# Nanobody design against a Polaribacter RelE/ParE family toxin

Target, a type II toxin-antitoxin system RelE/ParE family toxin from Polaribacter (possibly one domain of it): MVTSISIVWSDKAKADLRYIHDRILDRTKSRNNAKNVKLDILHASKNIEFVEQYQVDEFLGKPFRRIIVRHFKLIYFVESKSSIIILEVFDSYRNPIEIRR

Starting nanobody, numbered sequentially along the chain: QVQLVESGGGLVQPGGSLRLSCAASGFTVSKAIMSWVRQAPGEGFEWVSSIVRSGKIEDGDSAKGRFTTSRDDAKNTLYLQMSNLQPEDTGVYYCATLRRTSSDSYSASWGQGTQVTVSS

Backbone model:
Amino acid sequence: MVTSISIVWSDKAKADLRYIHDRILDRTKSRNNAKNVKLDILHASKNIEFVEQYQVDEFLGKPFRRIIVRHFKLIYFVESKSSIIILEVFDSYRNPIEIRR
Amino acid sequence: QVQLVESGGGLVQPGGSLRLSCAASGFTVSKAIMSWVRQAPGEGFEWVSSIVRSGKIEDGDSAKGRFTTSRDDAKNTLYLQMSNLQPEDTGVYYCATLRRTSSDSYSASWGQGTQVTVSS
């Protein structure tokens, strides 16, 4: 069993994370709140120890899996037992059509 | 420069078959994750299938039993063989690539799509 997993973020997912951070900062005027949400999301991605650790995404199916952090959803793609890619991060309360892909 | 050019779409009767091609340039298809994605009029995108760098194929629900994804590394081309097509398969079919661009980044690129219309 491989115990080391390559976890790489797509450019889209990185942009999603910045958008979420900036939106929280704008809405709450709190740098700490925006920072803590961003860190919680980053921590969740770093805590993946094996590729099937989280549930298969009900909408997309295998090989897509999802992590729920607060009210945000991280979608990741399982390429192999040692490689995953974080594809997108979105607010589960927002309109899914705007961020579906 | 990354380019993806889809072809092979057209008008077909229900129950018919089509083979879509996606010619890639600017990168090597065997070093990327290649996908087919479709969009019906007025709807969101639907993932159809992917082939990962190892050659393993993952099919979405719409592809299982009817569509076959393949990759020709010598021609740097991705294929989608579609059979038993139905009106609900109508849409624009896109080829998409997910390429590793650095040690900590992946970049996505899409083709312009090819129209598939299933109608009697």

All structures here were modelled, and all binding effects were predicted from those models rather than measured.

## 1. Arg53Lys and Ser105Phe

The short version for Arg53Lys with Ser105Phe: likely much worse binding than the starting design. The binder's Arg53, in CDR2, had formed a salt bridge with target Glu79, and its Ser105, in CDR3, had hydrogen-bonded to target Asp11. Lysine has a shorter reach and phenylalanine has no polar tip, so either swap could have hurt. The mutant had no reliable pose to inspect.

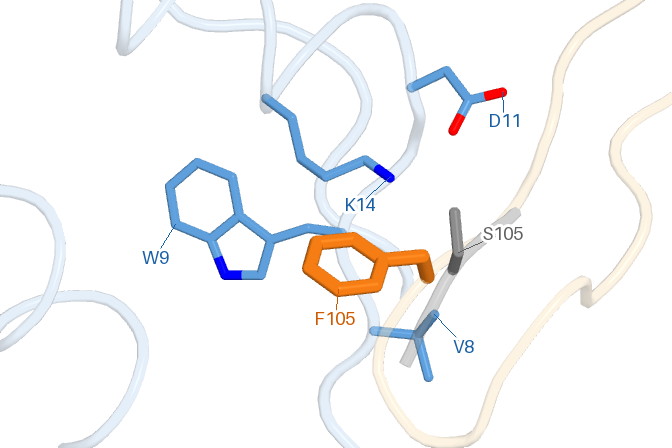
Ser105Phe near target Asp11 and Lys14, with the old side chain gray, the new one orange and target residues blue. These views use one predicted model apiece and draw its polar contacts as dashes; the text follows the consensus of the predictions, so the two can differ.

## 2. Glu58Leu and Ser105Asn

For Glu58Leu with Ser105Asn, predicted binding was higher. In CDR2, leucine kept glutamate's contact with target Pro63 and also reached Phe77, a nonpolar patch that plausibly suited it better, although binder Ser50 lost touch with Phe77. Asn105 replaced serine's bond with hydrogen bonds to target Lys14 and the Asp11 backbone. Both swaps were carried forward, with the credit undivided.

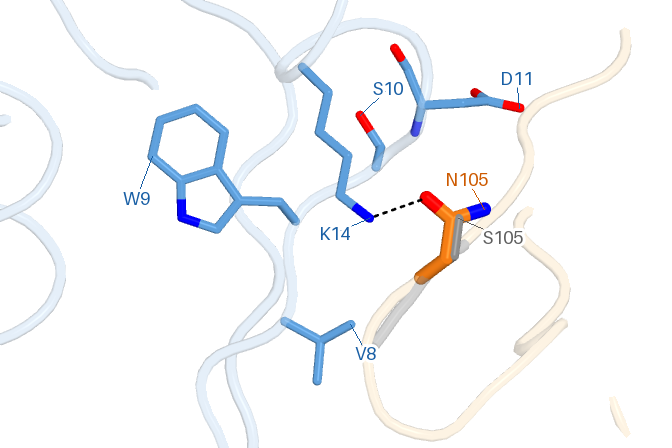
Ser105Asn near target Ser10, Asp11 and Lys14.

## 3. Leu58Gln and Ser107Gly

Introducing Leu58Gln with Ser107Gly brought a predicted decline in binding. The polar Gln58 touched target Pro63 but left Phe77, which binder Ser50 contacted again. In CDR3, glycine removed Ser107's hydrogen bond to target Asp11, and binder Asn105 lost its bond to that residue's backbone. Poorer packing or a looser loop could each explain the decline.

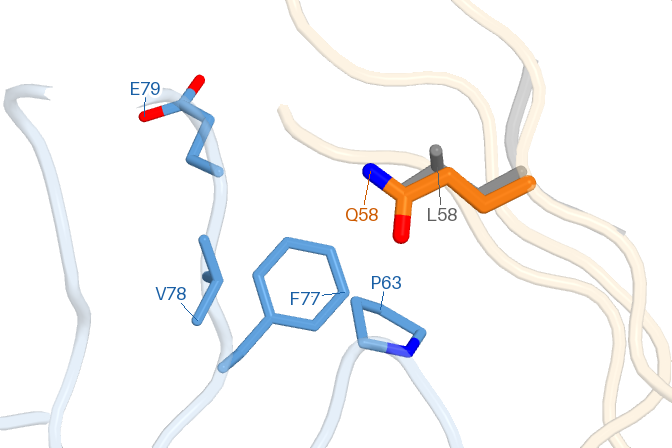
Leu58Gln near target Pro63 and Phe77.

## 4. Asp104Asn

Asp104Asn rendered the binder neither more nor less potent in the prediction. This CDR3 residue hydrogen-bonded to target Lys14 through its own backbone before and after, which may be why the charge was dispensable. Binder Ser50 regained contact with target Phe77, to no evident benefit. The swap was not kept.

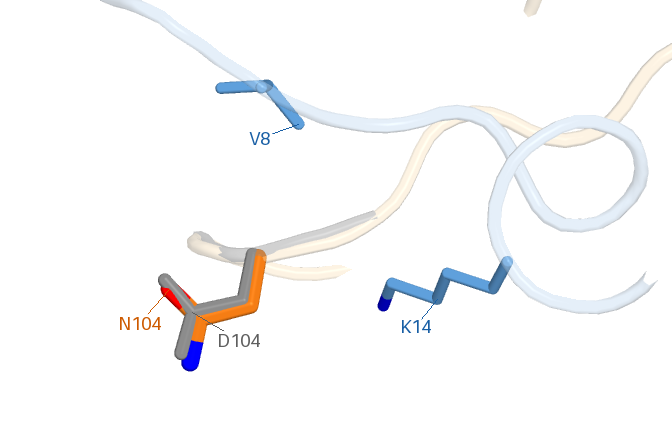
Asp104Asn near target Val8 and Lys14.

## 5. Leu58Tyr and Asn105Ser

With the best design so far as the baseline, Leu58Tyr with Asn105Ser lowered predicted affinity. Tyr58 still lay against target Pro63 and Phe77 and added hydrogen bonds to the backbone of Val78 and Glu79. Ser105, however, bonded only to target Asp11, while binder Ser107 lost its bond to Asp11 and binder Leu98 left target Leu87. These CDR3 losses may have outweighed anything tyrosine offered.

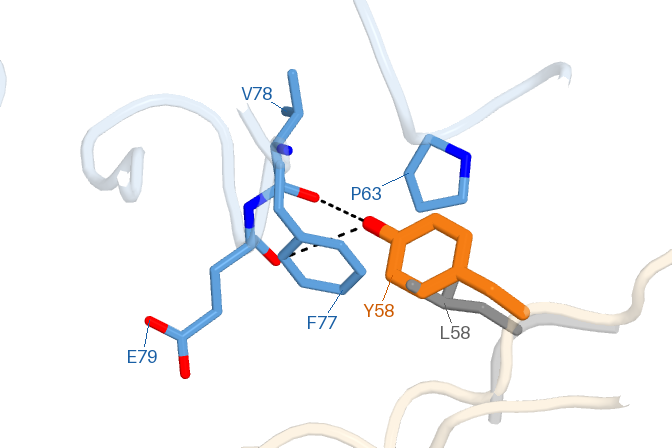
Leu58Tyr near target Pro63, Phe77, Val78 and Glu79.

## 6. Ser103Met and Asp104Phe

What Ser103Met with Asp104Phe produced was much weaker predicted binding, with no trustworthy pose. In CDR3, Ser103 had only grazed target Val8, and Asp104 had bonded to target Lys14 through its backbone. Those contacts did not explain so large a drop, though adjacent bulky, nonpolar residues might have reshaped the loop.

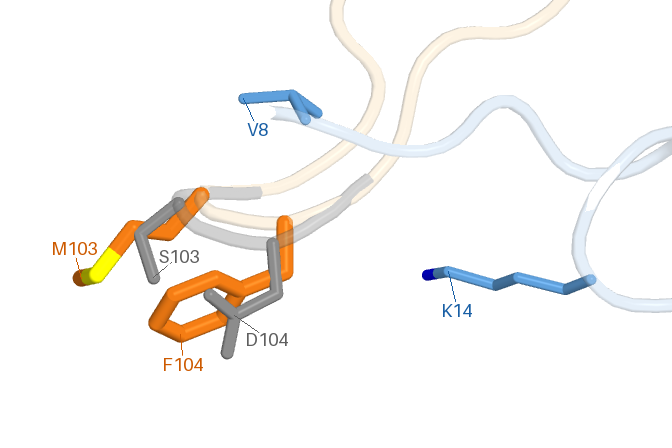
Ser103Met and Asp104Phe near target Val8 and Lys14.

## 7. Arg53Ser and Asn105Ser

The short version for Arg53Ser with Asn105Ser: likely far worse binding. Ser53 scarcely reached target Glu79, and the salt bridge was gone. Ser105 again bonded only to target Asp11, and binder Ser107 lost its bond there. A new salt bridge from binder Asp104 to target Lys14 did not compensate. The drop exceeded that of mutant 5, which also had Ser105, suggesting that Arg53 mattered.

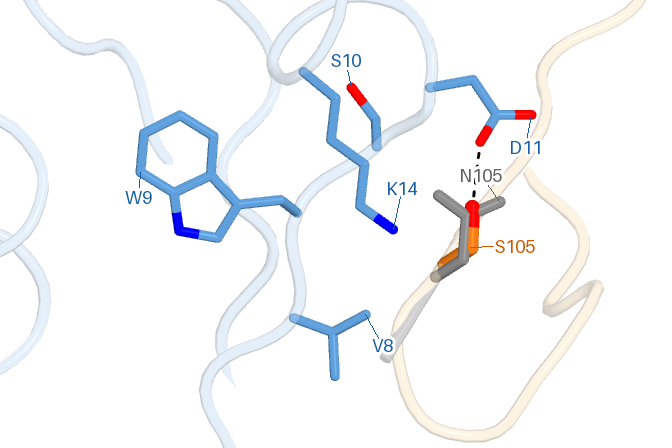
Asn105Ser near target Asp11 and Lys14.

## 8. Tyr106Phe

For Tyr106Phe, computed binding was higher. Both rings rested on target Val8, Ser10 and Ile85, and this CDR3 residue kept its backbone hydrogen bonds to the backbone of target Trp9 and Asp11. The hydroxyl had shown no bonding partner, so removing it probably suited the largely nonpolar surface. Binder Arg53 also gained a backbone hydrogen bond to target Glu79. The swap was carried forward.

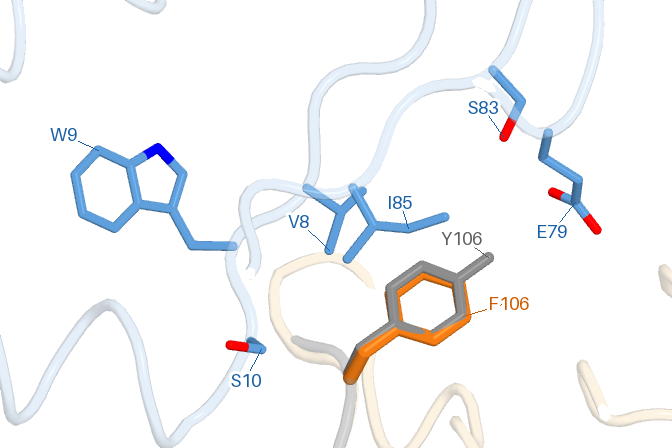
Tyr106Phe near target Val8, Trp9, Ser10 and Ile85.

## 9. Ile33Phe and Arg100Asp

Introducing Ile33Phe with Arg100Asp brought a steep predicted decline, and the mutant could not be placed with confidence. Ile33, in CDR1, had fitted against target Phe77 and Glu79, where a larger ring may have lacked room. Arg100, in CDR3, had only brushed target Ser6 and Val8, but reversing its charge could have disturbed the loop.

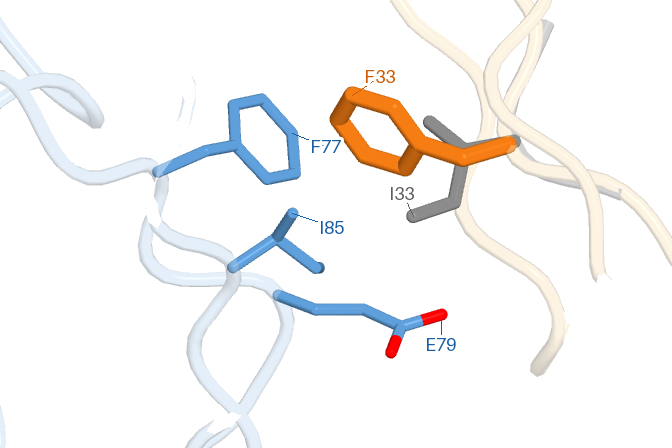
Ile33Phe laid onto the earlier design's pose, near target Phe77, Glu79 and Ile85.

## 10. Ala96Gln and Phe106Ser

Ala96Gln with Phe106Ser rendered the binder far less potent in the prediction, leaving no dependable pose. Ala96, at the base of CDR3, had made no consistent target contact, whereas Phe106 had covered target Val8, Ser10 and Ile85. Losing that ring was the likelier cause, although glutamine might also have crowded the loop's base.

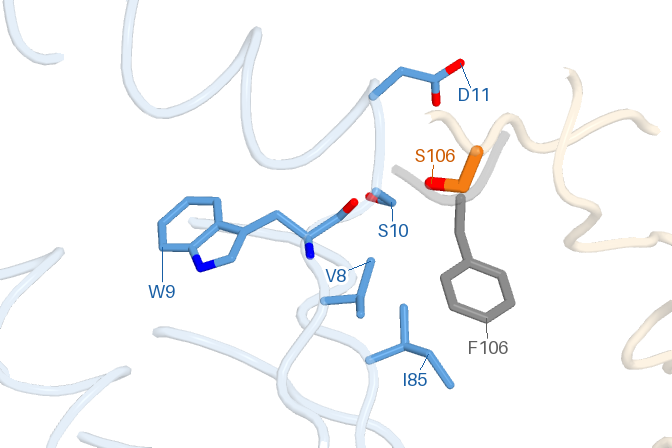
Phe106Ser laid onto the earlier design's pose, near target Val8, Ser10 and Ile85.

## 11. Ala96Asp and Asp104Phe

Against the best design so far, Ala96Asp with Asp104Phe lowered predicted affinity. Binder position 96 stayed clear of the target, and Phe104 kept the backbone bond to target Lys14, so the contacts did not explain the loss. The surviving pose did suggest that Phe104 alone had not caused the large drop in mutant 6.

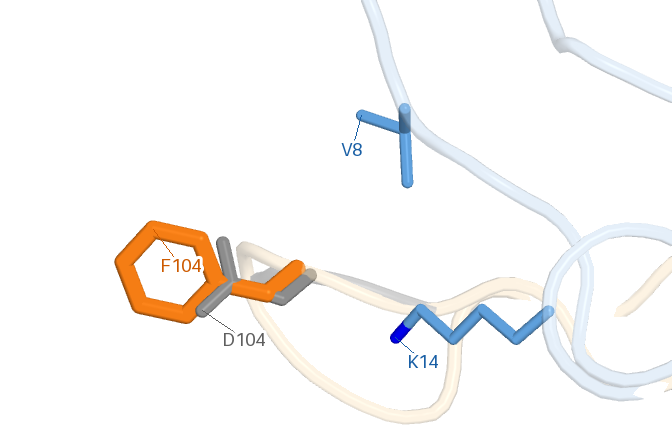
Asp104Phe near target Val8 and Lys14.

## 12. Arg53Asn and Asn105Asp

What Arg53Asn with Asn105Asp produced was far weaker predicted binding and no credible pose. Asn53 lacked the charge for arginine's salt bridge to target Glu79. Asp105 lacked the amide that had probably donated a hydrogen bond to the target's Asp11 backbone, and it brought a negative charge toward that acid. Either could have been responsible.

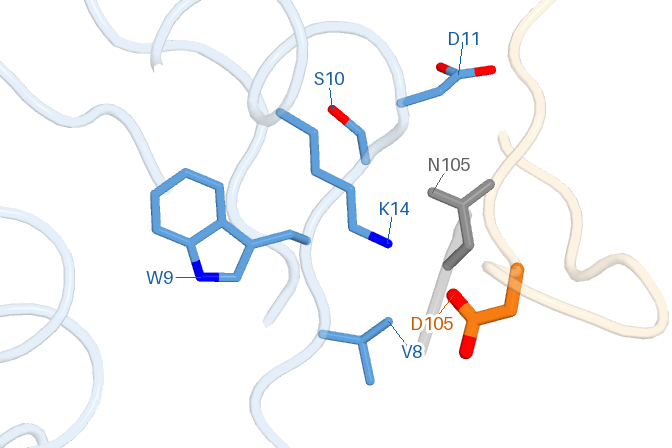
Asn105Asp laid onto the earlier design's pose, near target Asp11 and Lys14.

## 13. Asp104Asn and Ala108Glu

The short version for Asp104Asn with Ala108Glu: likely better binding. Asn104 kept the backbone bond to target Lys14. In CDR3, Ala108 had hardly touched target Asp11, whereas Glu108 hydrogen-bonded to it through its own backbone. Since Asp104Asn alone had been neutral in an earlier design, Glu108 was the likelier contributor, perhaps by repositioning the loop. Both swaps were carried forward.

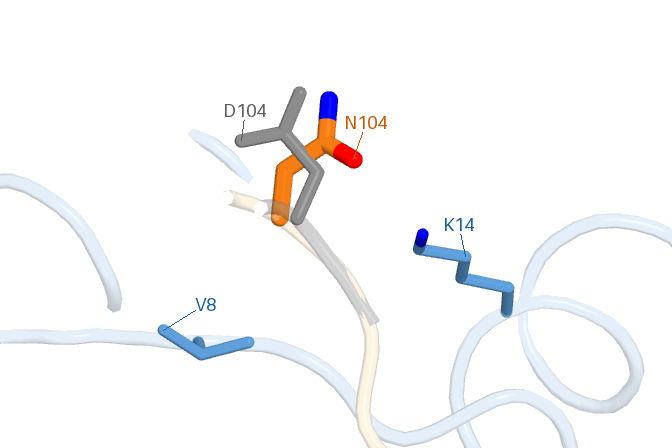
Asp104Asn near target Val8 and Lys14.

## 14. Arg53Lys and Arg100Gly

For Arg53Lys with Arg100Gly, predicted binding was much lower, and no convincing pose emerged. Arg53 had held target Glu79 by a salt bridge and a backbone hydrogen bond, while Arg100 had merely skimmed target Ser6 and Val8. As in mutant 1, lysine may have been a poor substitute for arginine's broad guanidinium group, but glycine could also have loosened CDR3.

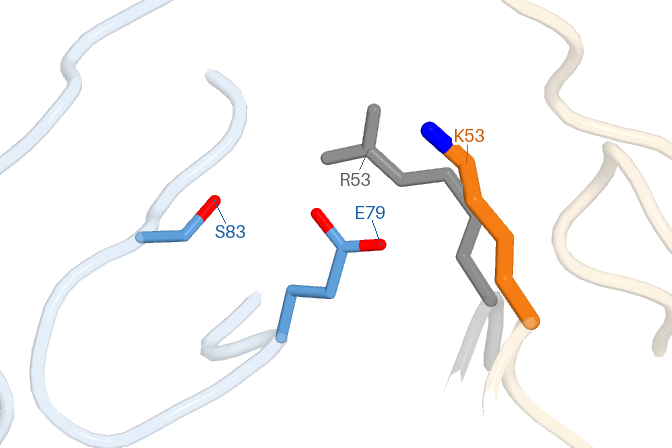
Arg53Lys near target Glu79 and Ser83.

## 15. Asn105Arg

Introducing Asn105Arg brought a decline in modelled binding. Arginine lay against target Asp11 and formed a salt bridge with it, but gave up asparagine's hydrogen bonds and put a positive charge near target Lys14. Binder Glu108 traded its bond to Asp11 for bonds to target Ser10 and the Lys12 backbone. Repulsion and rearrangement probably outweighed the salt bridge.

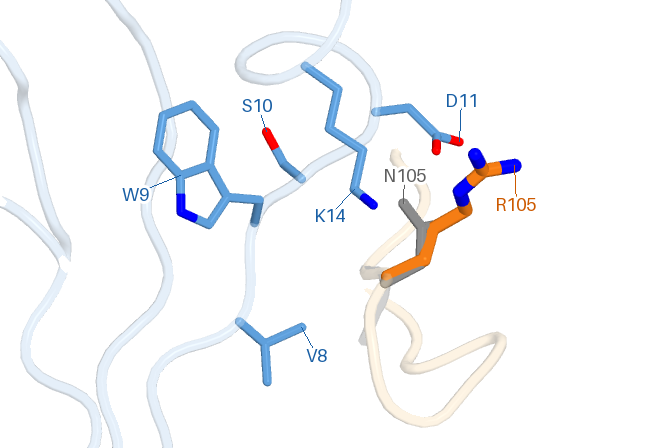
Asn105Arg near target Ser10, Asp11 and Lys14.

## 16. Asn105Ser

Asn105Ser rendered the binder less potent in the prediction. Serine bonded to target Asp11 but no longer to its backbone or to Lys14, and binder Ser107 and Glu108 both lost their bonds to Asp11. Tested alone, the swap suggested that asparagine helped organize this stretch of CDR3, and that serine could account for the decline in mutant 5.

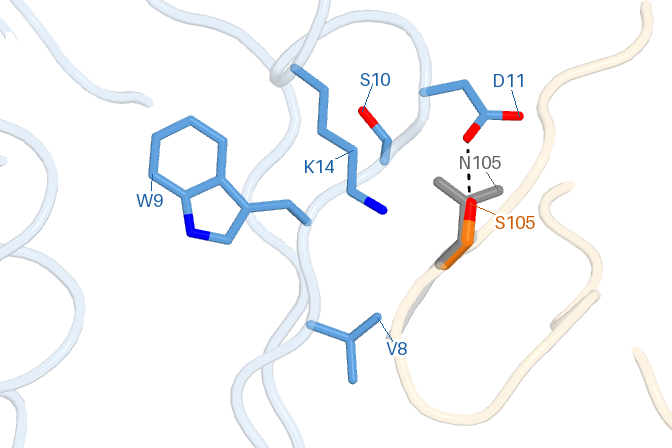
Asn105Ser near target Asp11 and Lys14.

## The final design

The best design overall was mutant 13, carrying Glu58Leu, Asp104Asn, Ser105Asn, Tyr106Phe and Ala108Glu. It was predicted to bind far better than the start, with moderate confidence in the modelled interface.

Final sequence: QVQLVESGGGLVQPGGSLRLSCAASGFTVSKAIMSWVRQAPGEGFEWVSSIVRSGKILDGDSAKGRFTTSRDDAKNTLYLQMSNLQPEDTGVYYCATLRRTSSNNFSESWGQGTQVTVSS

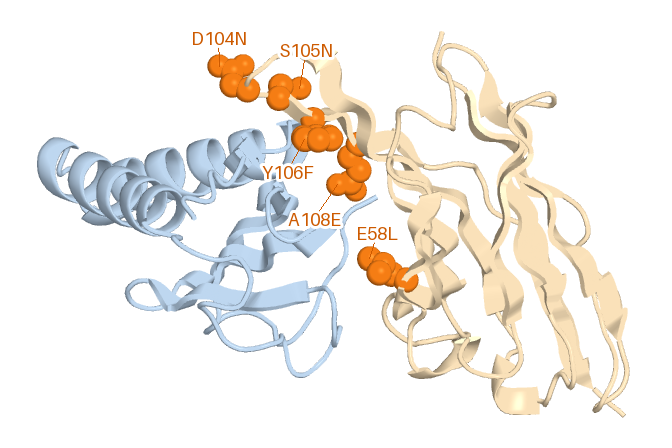
The final complex, with the target pale blue, the binder pale orange and side chains that differ from the start as orange spheres.

## What this target wants

The predictions favored a CDR3 lying along target Val8 to Lys14. Binder position 106 did best with phenylalanine, covering target Val8 and Ile85 while its backbone paired with Trp9 and Asp11. Position 105 did best with asparagine, a neutral amide able to bridge target Asp11 and Lys14. Binder Ser107 and the backbones of Asn104 and Glu108 completed that network.

Around target Pro63, Phe64 and Phe77, the models favored nonpolar packing from binder Ile33, Trp47, Val52 and Leu58, with Arg53 pairing with target Glu79 alongside. Binder Leu98 on target Leu87 and binder Phe45 on target Arg101 added further contact.

The predictions argued most directly against serine or arginine at binder position 105. Replacing Arg53 or Arg100, enlarging Ile33 or Ala96, and shrinking Phe106 also accompanied losses, though always alongside another swap, so these are cautions rather than isolated effects.